# Mutations in a minibinder against chorismate mutase

Chorismate mutase target: MAIRAIRGATCLTANIAEEMNDAVAELIDQMMIRNRVSSAQVISILLTGTPDLTCAFPAAGIRIHGLTDVPLMCAQEMNVVGALERVVRIMAQVETDQERSEVHHVYLRGAEVLRADLFDDSGQSGQSGQSGQSGKDAQGA

Starting minibinder: DDPYFDEDGNPTDDFFDDNGVGNSFRYWLRRNGYTDIDPDDDDELDRVVSRYLRRYPEDLRDMYFRRMRRMYRYFRRHGLLDR

Predicted starting complex, target first:
């Protein structure tokens, strides 16, 4: 067993609590299943929301999914000009037998552009420029 | 033995029962108004379950399909979608 961090992100279409709850529950579910992690293996969860998300604490979606005894903290994401809007991020610390290179980070609902720092081997960095405003908006760093 | 993931890495029935999948599905069903589907109307139930499963990677959808139908019927039998 080792301690690993799993990253996740999702985007909302609007600042609406029910949408946020559904998107966050989806995101944590996918982070757990793609990494073969049960709730007993989750140590802690940090959630951030971009400044335009004010409708609810994203932690509510985690509790809807169920992880009721896992420590959570919510924080506001840094307000960087040109950054992707309406993003919730999750960092989950878990106990797992997986090696660091085997961890599956999860990006949903258009947040995939934030994974650009994990450039694929297609030989084309920046090829994912067609989502979002102007295609050069806050691509992940 | 891991009760939640089999040798191929696929989730078991115990994973579905213990790790929040049903809670998330129930929340979505209520949010979208799918609370009164006749559990014996296989065509409508299959359509709704398939719509929910679009959020999962394609390779997991067939695995989840039967279990999600079972969950819906369980929710209806036990009044878990009623308001």

All structures and effects reported here come from computational prediction rather than measurement.

## Ser24→Thr + Ser50→Arg

Benchmarked against the starting design, the Ser24→Thr + Ser50→Arg mutant ranks higher for predicted binding. In binder helix 2, Thr24 keeps serine's hydrogen bond to target His65 and adds packing against target Ala25 and Asp29, plausibly through its extra methyl group. Binder Arg31 also gains a salt bridge to target Asp22. Position 50, in helix 3, makes no lasting contact before or after, although its contribution cannot be separated. Both mutations enter the running best.

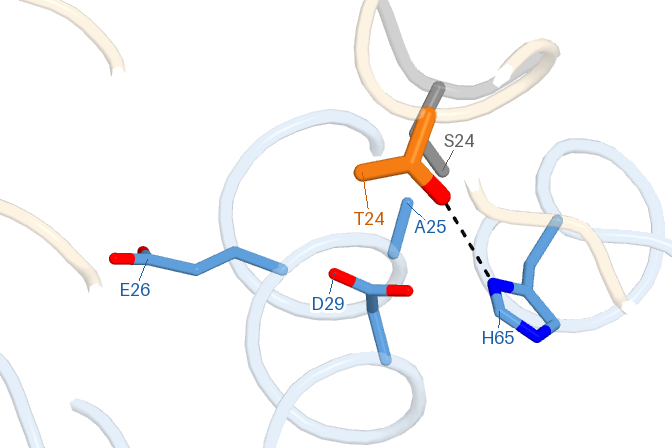
Ser24→Thr, with the old side chain gray, the new one orange, and target Ala25, Glu26, Asp29 and His65 blue. Throughout, dashed lines are the polar contacts of just the one model drawn; only those that persist from model to model count as bonds in the text.

## Asn19→His + Tyr56→Arg

With Asn19→His + Tyr56→Arg in this binder, predicted binding drops sharply. Binder Asn19 hydrogen-bonds to target Ser39 and His65, while loop residue Tyr56 bonds to target Asp29 and rests against Gln30 and Ile33. The mutant cannot be placed reliably on the target, and either replacement could be responsible.

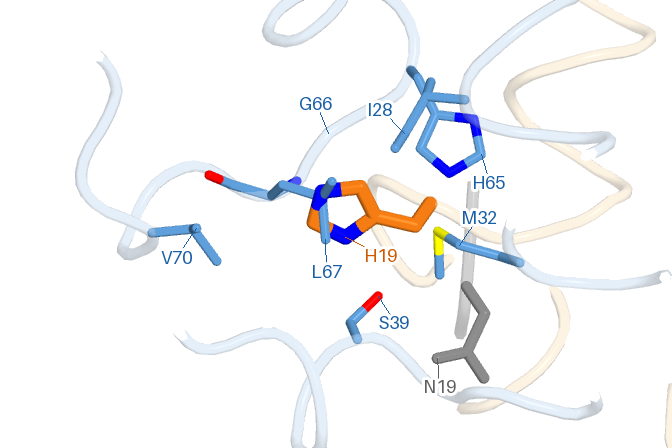
Asn19→His overlaid on the earlier pose, near target Met32, Ser39 and His65.

## Val21→Gly

Relative to the running best, Val21→Gly greatly weakens the modelled association, leaving no dependable binding mode. Binder Val21 only grazes target Asp29 and His65, so its contacts do not explain the loss. Glycine's flexibility may destabilize helix 2.

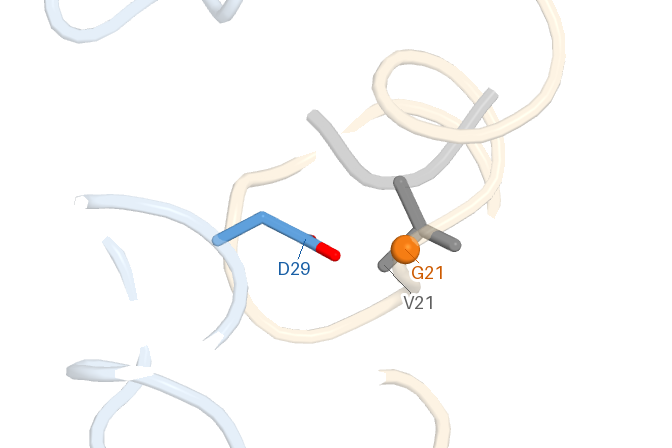
Val21→Gly overlaid on the earlier pose, beside target Asp29.

## Val21→His + Thr24→Ser

The Val21→His + Thr24→Ser mutant is expected to bind far more weakly than the running best, and its placement is uncertain. Serine may give up threonine's packing against target Ala25 and Asp29. Since the starting binder accommodates Ser24, however, the bulky, polar histidine is the likelier cause.

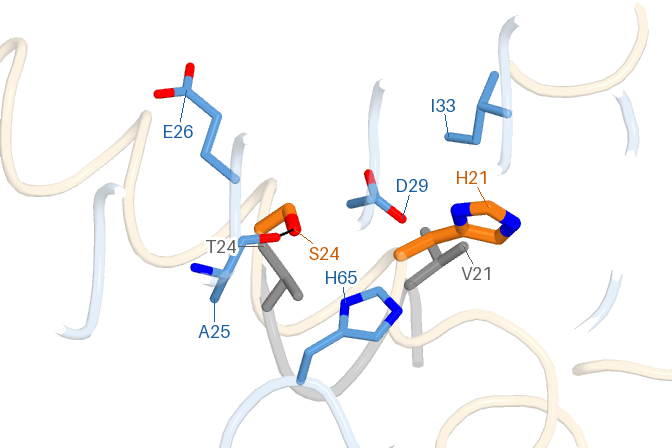
Val21→His + Thr24→Ser near target Ala25, Asp29, Ile33 and His65.

## Phe5→Tyr

Compared with the running best, Phe5→Tyr ranks about equally for predicted binding and is not retained. This binder loop position still meets target Arg36 but loses Val37. Elsewhere, binder Val21 gains packing against target Ile33 while hydrogen bonds to target Asn21 and Asp29 disappear, changes that may offset one another.

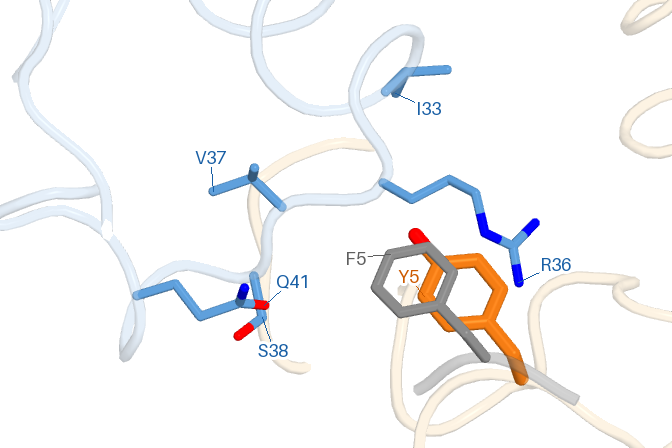
Phe5→Tyr near target Arg36, Val37 and Ser38.

## Pro11→Leu + Trp28→Asn

If Pro11→Leu + Trp28→Asn is introduced, predicted binding goes down. Binder Pro11 lies against target Ile33 and binder Trp28 brushes target Asp22, whereas neither replacement holds a contact. Losing proline's rigidity in the loop or tryptophan's bulk in helix 2 may also explain why hydrogen bonds to target Ser39 and Asn21 are lost.

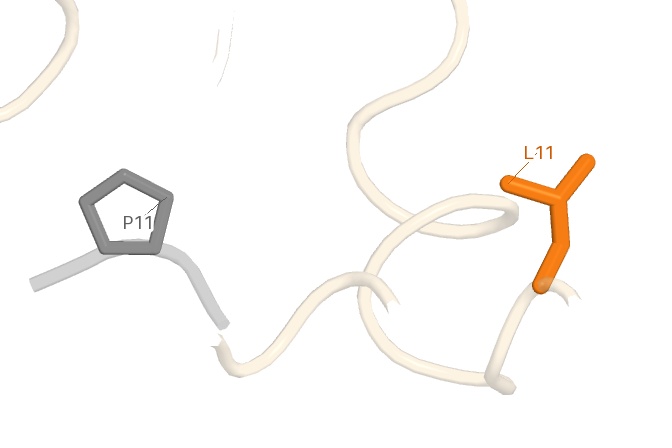
Pro11→Leu with the old binder overlaid on the new pose and no target residue close enough to draw.

## Asp18→Thr

Relative to the running best, Asp18→Thr weakens the computed association. Both residues merely skim target Ser39 from a binder loop, suggesting an indirect effect. Binder Thr24 loses its hydrogen bond to target His65, and binder Tyr56 parts from target Ile33.

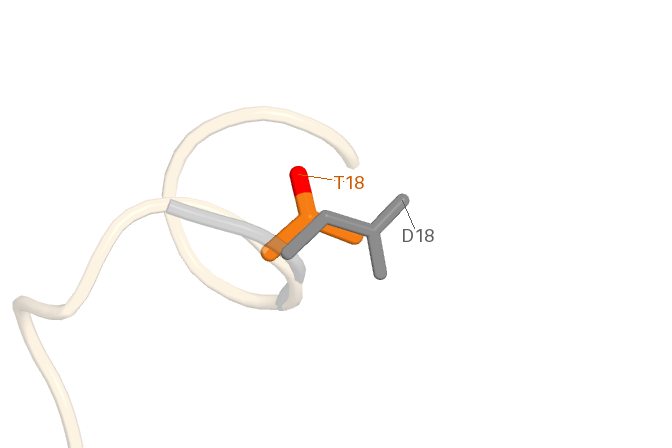
Asp18→Thr, with no target residue near enough to show.

## Phe5→Met

The Phe5→Met mutant is predicted to bind more weakly than the running best. Methionine keeps none of the ring's packing against target Arg36 and Val37, and binder Gly9 loses its backbone hydrogen bond to that arginine. Given that tyrosine is tolerated, a flat ring seems to suit this loop better than a flexible chain.

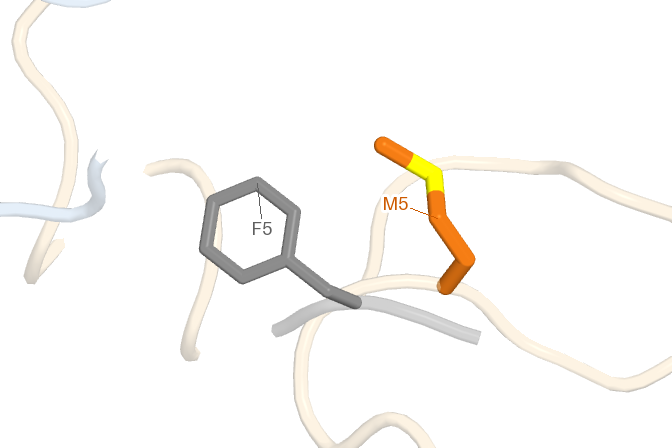
Phe5→Met with the old binder overlaid on the new pose and no target residue within drawing range.

## Asn19→Phe

Benchmarked against the running best, Asn19→Phe ranks far lower for predicted binding, with no reliable docking. Phenylalanine cannot reproduce asparagine's side-chain hydrogen bonds to target Ser39, and its ring may be too large for this end of binder helix 2.

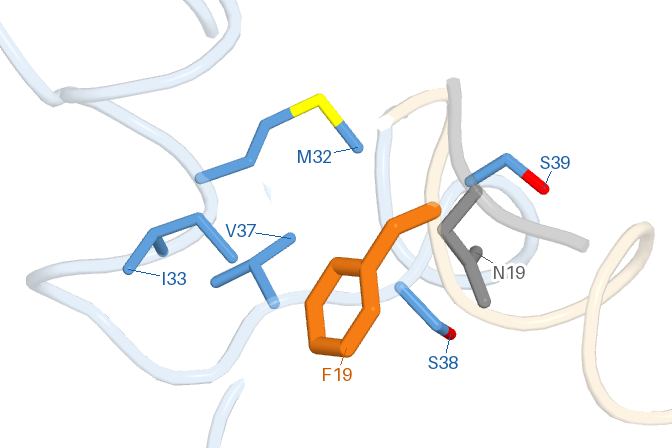
Asn19→Phe near target Met32, Ser38 and Ser39.

## Gly20→Ser + Tyr52→Leu

When the binder carries Gly20→Ser + Tyr52→Leu, predicted binding falls steeply and the pose becomes uncertain. Binder Gly20 bonds through its backbone to target His65, an approach that may leave no room for a side chain. Binder Tyr52, in helix 3, scarcely reaches target Asp29 but could support the fold, so the cause remains open.

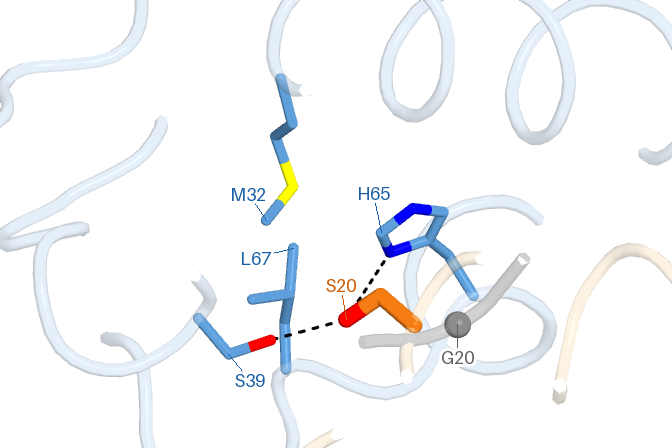
Gly20→Ser near target Met32, Ser39, His65 and Leu67.

## Asn19→Phe + Tyr56→Leu

Against the running best, Asn19→Phe + Tyr56→Leu greatly weakens the predicted association. The mutations remove side chains that hydrogen-bond to target Ser39 and Asp29, and no trustworthy complex emerges. Asn19→Phe alone has a similar result, so little can be inferred about leucine.

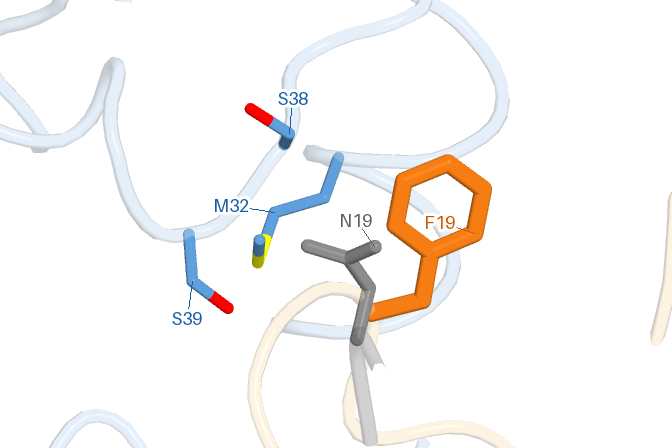
Asn19→Phe beside target Met32, Ser38 and Ser39.

## Met63→Glu + Met68→Phe

The Met63→Glu + Met68→Phe mutant is expected to bind more strongly than the running best, and both mutations are carried forward. Neither helix 4 position holds a target contact before or after. Binder Val21 now settles against target Ile33, while binder Phe15 leaves that residue and binder Phe5 releases target Arg36 and Val37. Repacking within the binder is possible, but the contacts do not establish a cause.

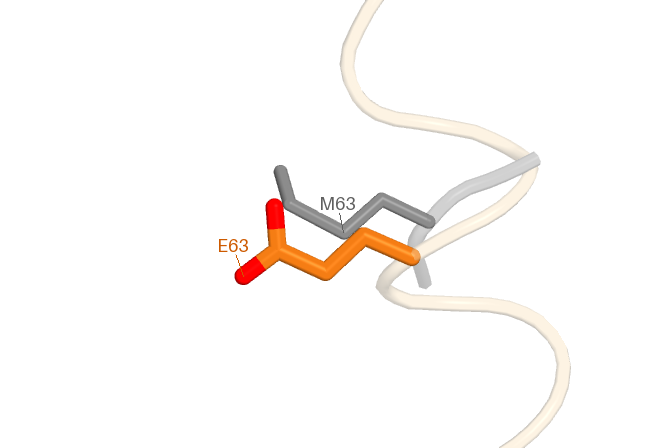
Met63→Glu, with no target residue close enough to draw.

## Asn19→Pro

Set against the running best, Asn19→Pro ranks higher for predicted binding and is adopted. By this stage binder Asn19 only grazes target His65, as does proline, so there are no hydrogen bonds to sacrifice. Proline is compact and often suits the first turn of a helix. It may help position binder Asp18, which gains packing against target Ser39.

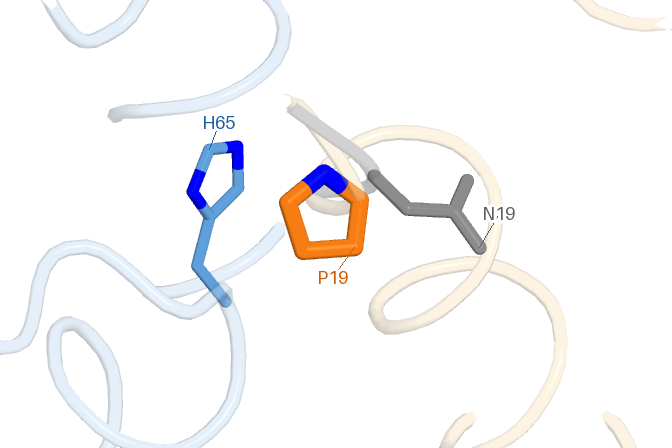
Asn19→Pro beside target His65.

## Val21→Ser + Pro57→Ser

If Val21→Ser + Pro57→Ser is made in this binder, predicted binding goes far down. Position 21 trades hydrophobic packing against target Ile33 for contact with target His65, and loop position 57 lets go of target Arg34. Small polar serines probably replace these nonpolar surfaces poorly, though their separate effects are unknown.

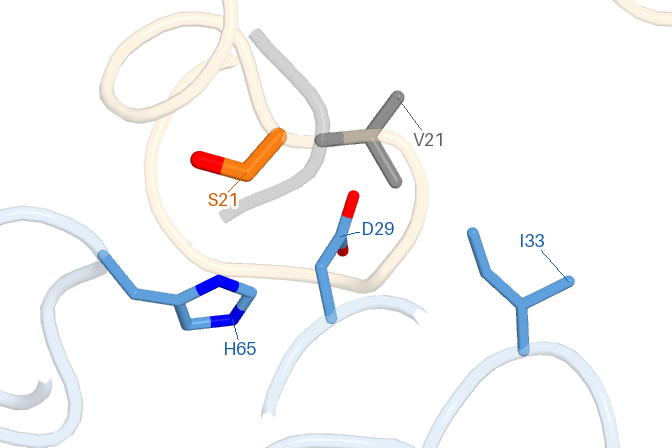
Val21→Ser near target Asp29, Ile33 and His65.

## Asn23→Tyr + Tyr27→Leu

Relative to the running best, Asn23→Tyr + Tyr27→Leu severely weakens the modelled association. In binder helix 2, Tyr23 lies against target Ala25, Ile64 and His65 but lacks asparagine's hydrogen bond to the His65 backbone. Binder Leu27 only brushes target Asp22, giving up tyrosine's hold on target Asn21 and Ile64. The added packing apparently cannot repay these losses.

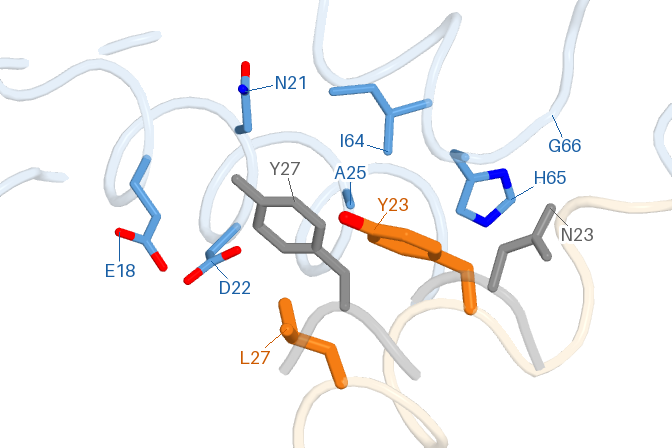
Asn23→Tyr + Tyr27→Leu near target Asn21, Asp22, Ile64 and His65.

## Tyr27→Thr

The Tyr27→Thr mutant is expected to bind much more weakly than the running best. Binder Tyr27 hydrogen-bonds to target Asn21 and packs against Asn21, Asp22 and Ile64, whereas threonine seems too short to reach them. Its neighbours in helix 2 also lose packing against target Ala25 and His65, suggesting that tyrosine helps seat the helix.

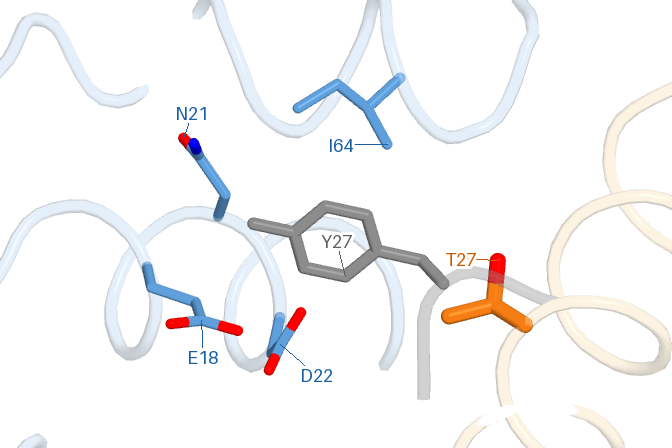
Tyr27→Thr near target Glu18, Asn21, Asp22 and Ile64.

## Arg55→Lys + Tyr64→His

Benchmarked against the running best, Arg55→Lys + Tyr64→His ranks far lower for predicted binding. From binder helix 3, Arg55 forms salt bridges with target Asp22 and Glu26, but lysine, with its smaller charged group, keeps only the latter. In binder helix 4, His64 hardly reaches target Ile33, against which tyrosine rests. Either loss could matter.

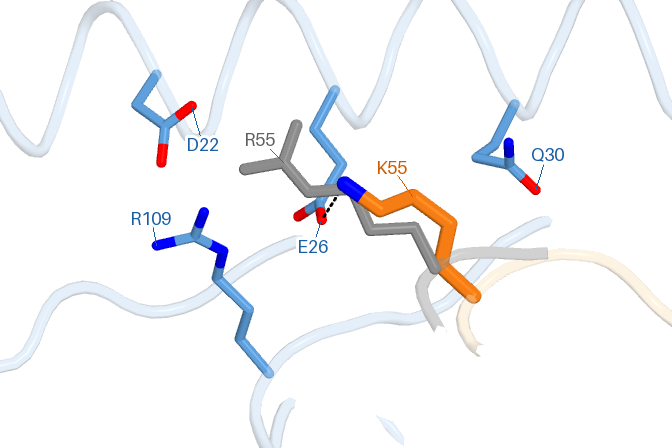
Arg55→Lys near target Asp22, Glu26, Gln30 and Arg109.

## Asn23→Tyr + Thr24→Ser

With Asn23→Tyr + Thr24→Ser, predicted binding drops sharply and no clear binding mode remains. The binder loses both the amide that bonds to the backbone of target His65 and the threonine that meets target Ala25 and Asp29. Both mutants containing Tyr23 fare badly, but neither isolates it.

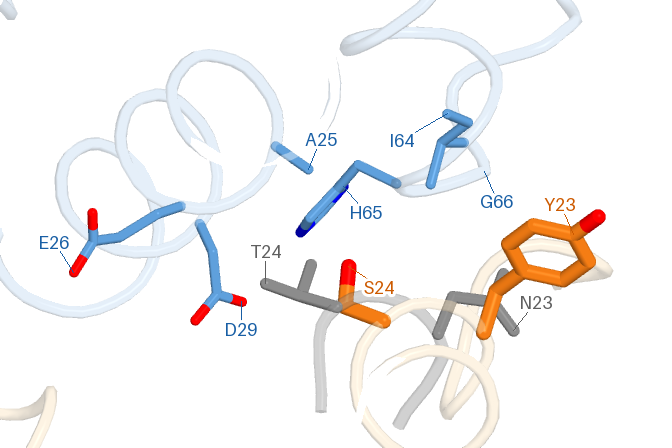
Asn23→Tyr + Thr24→Ser near target Ala25, Asp29, Ile64 and His65.

## Asp18→Leu + Arg55→Pro

Relative to the running best, Asp18→Leu + Arg55→Pro greatly weakens the computed association. Leucine loses aspartate's packing against target Ser38 and Ser39 and its hydrogen bond to the Ser39 backbone. Proline forfeits the salt bridges to target Asp22 and Glu26 and may distort binder helix 3. The binder shifts on the target, consistent with losing these anchors.

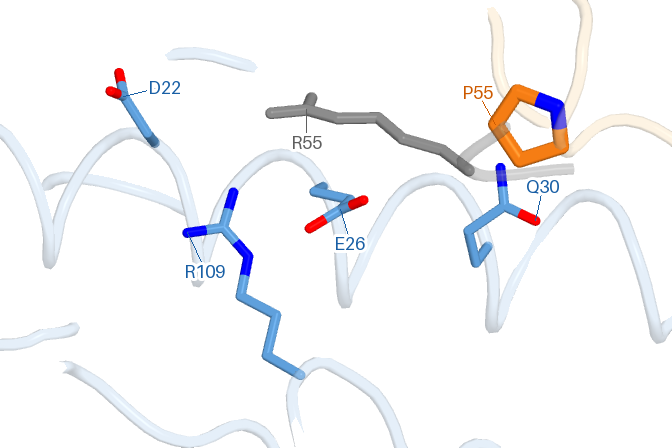
Arg55→Pro near target Asp22, Glu26, Gln30 and Arg109.

## The resulting design

The overall best carries Asn19→Pro + Ser24→Thr + Ser50→Arg + Met63→Glu + Met68→Phe. It ranks far above the start for predicted binding, with a confidently modelled interface.

Final sequence: DDPYFDEDGNPTDDFFDDPGVGNTFRYWLRRNGYTDIDPDDDDELDRVVRRYLRRYPEDLRDEYFRRFRRMYRYFRRHGLLDR

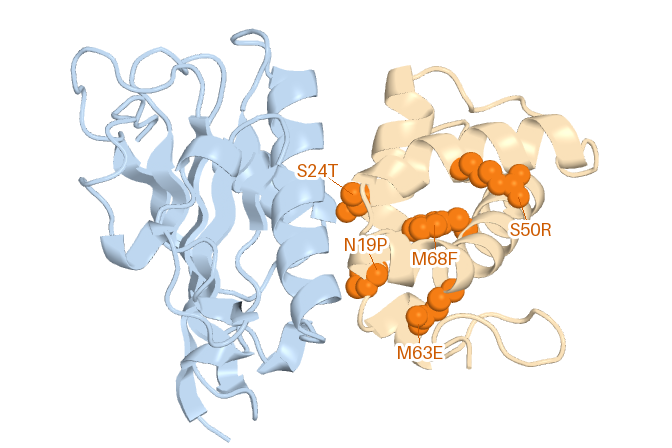
The final complex, with the target pale blue, the binder pale orange and side chains that differ from the start as orange spheres.

The predictions favor a binder whose helix 2 combines close packing with well-placed hydrogen bonds. They point to a long, hydrogen-bonding aromatic at position 27 for target Asn21 and Ile64, threonine at 24 for target Ala25 and Asp29, a small amide at 23 for target His65, and a compact hydrophobe at 21 for target Ile33. Around this core, aspartate at 18 meets target Ser39, and arginines at 31 and 55 complement the target's acidic Asp22 and Glu26 patch. Binder Tyr56, Pro57 and Tyr64 cover target Gln30, Ile33 and Arg34. Single mutations support the choices at 18, 21 and 27, while the others rest on contacts or paired mutations.

The predictions also favor proline at binder position 19, at least once asparagine's hydrogen bonds there have lapsed. They argue against aromatic rings at 19, glycine at 21, short side chains at 27 and, less certainly, replacing Gly20, Asn23 or Arg55 in the binder.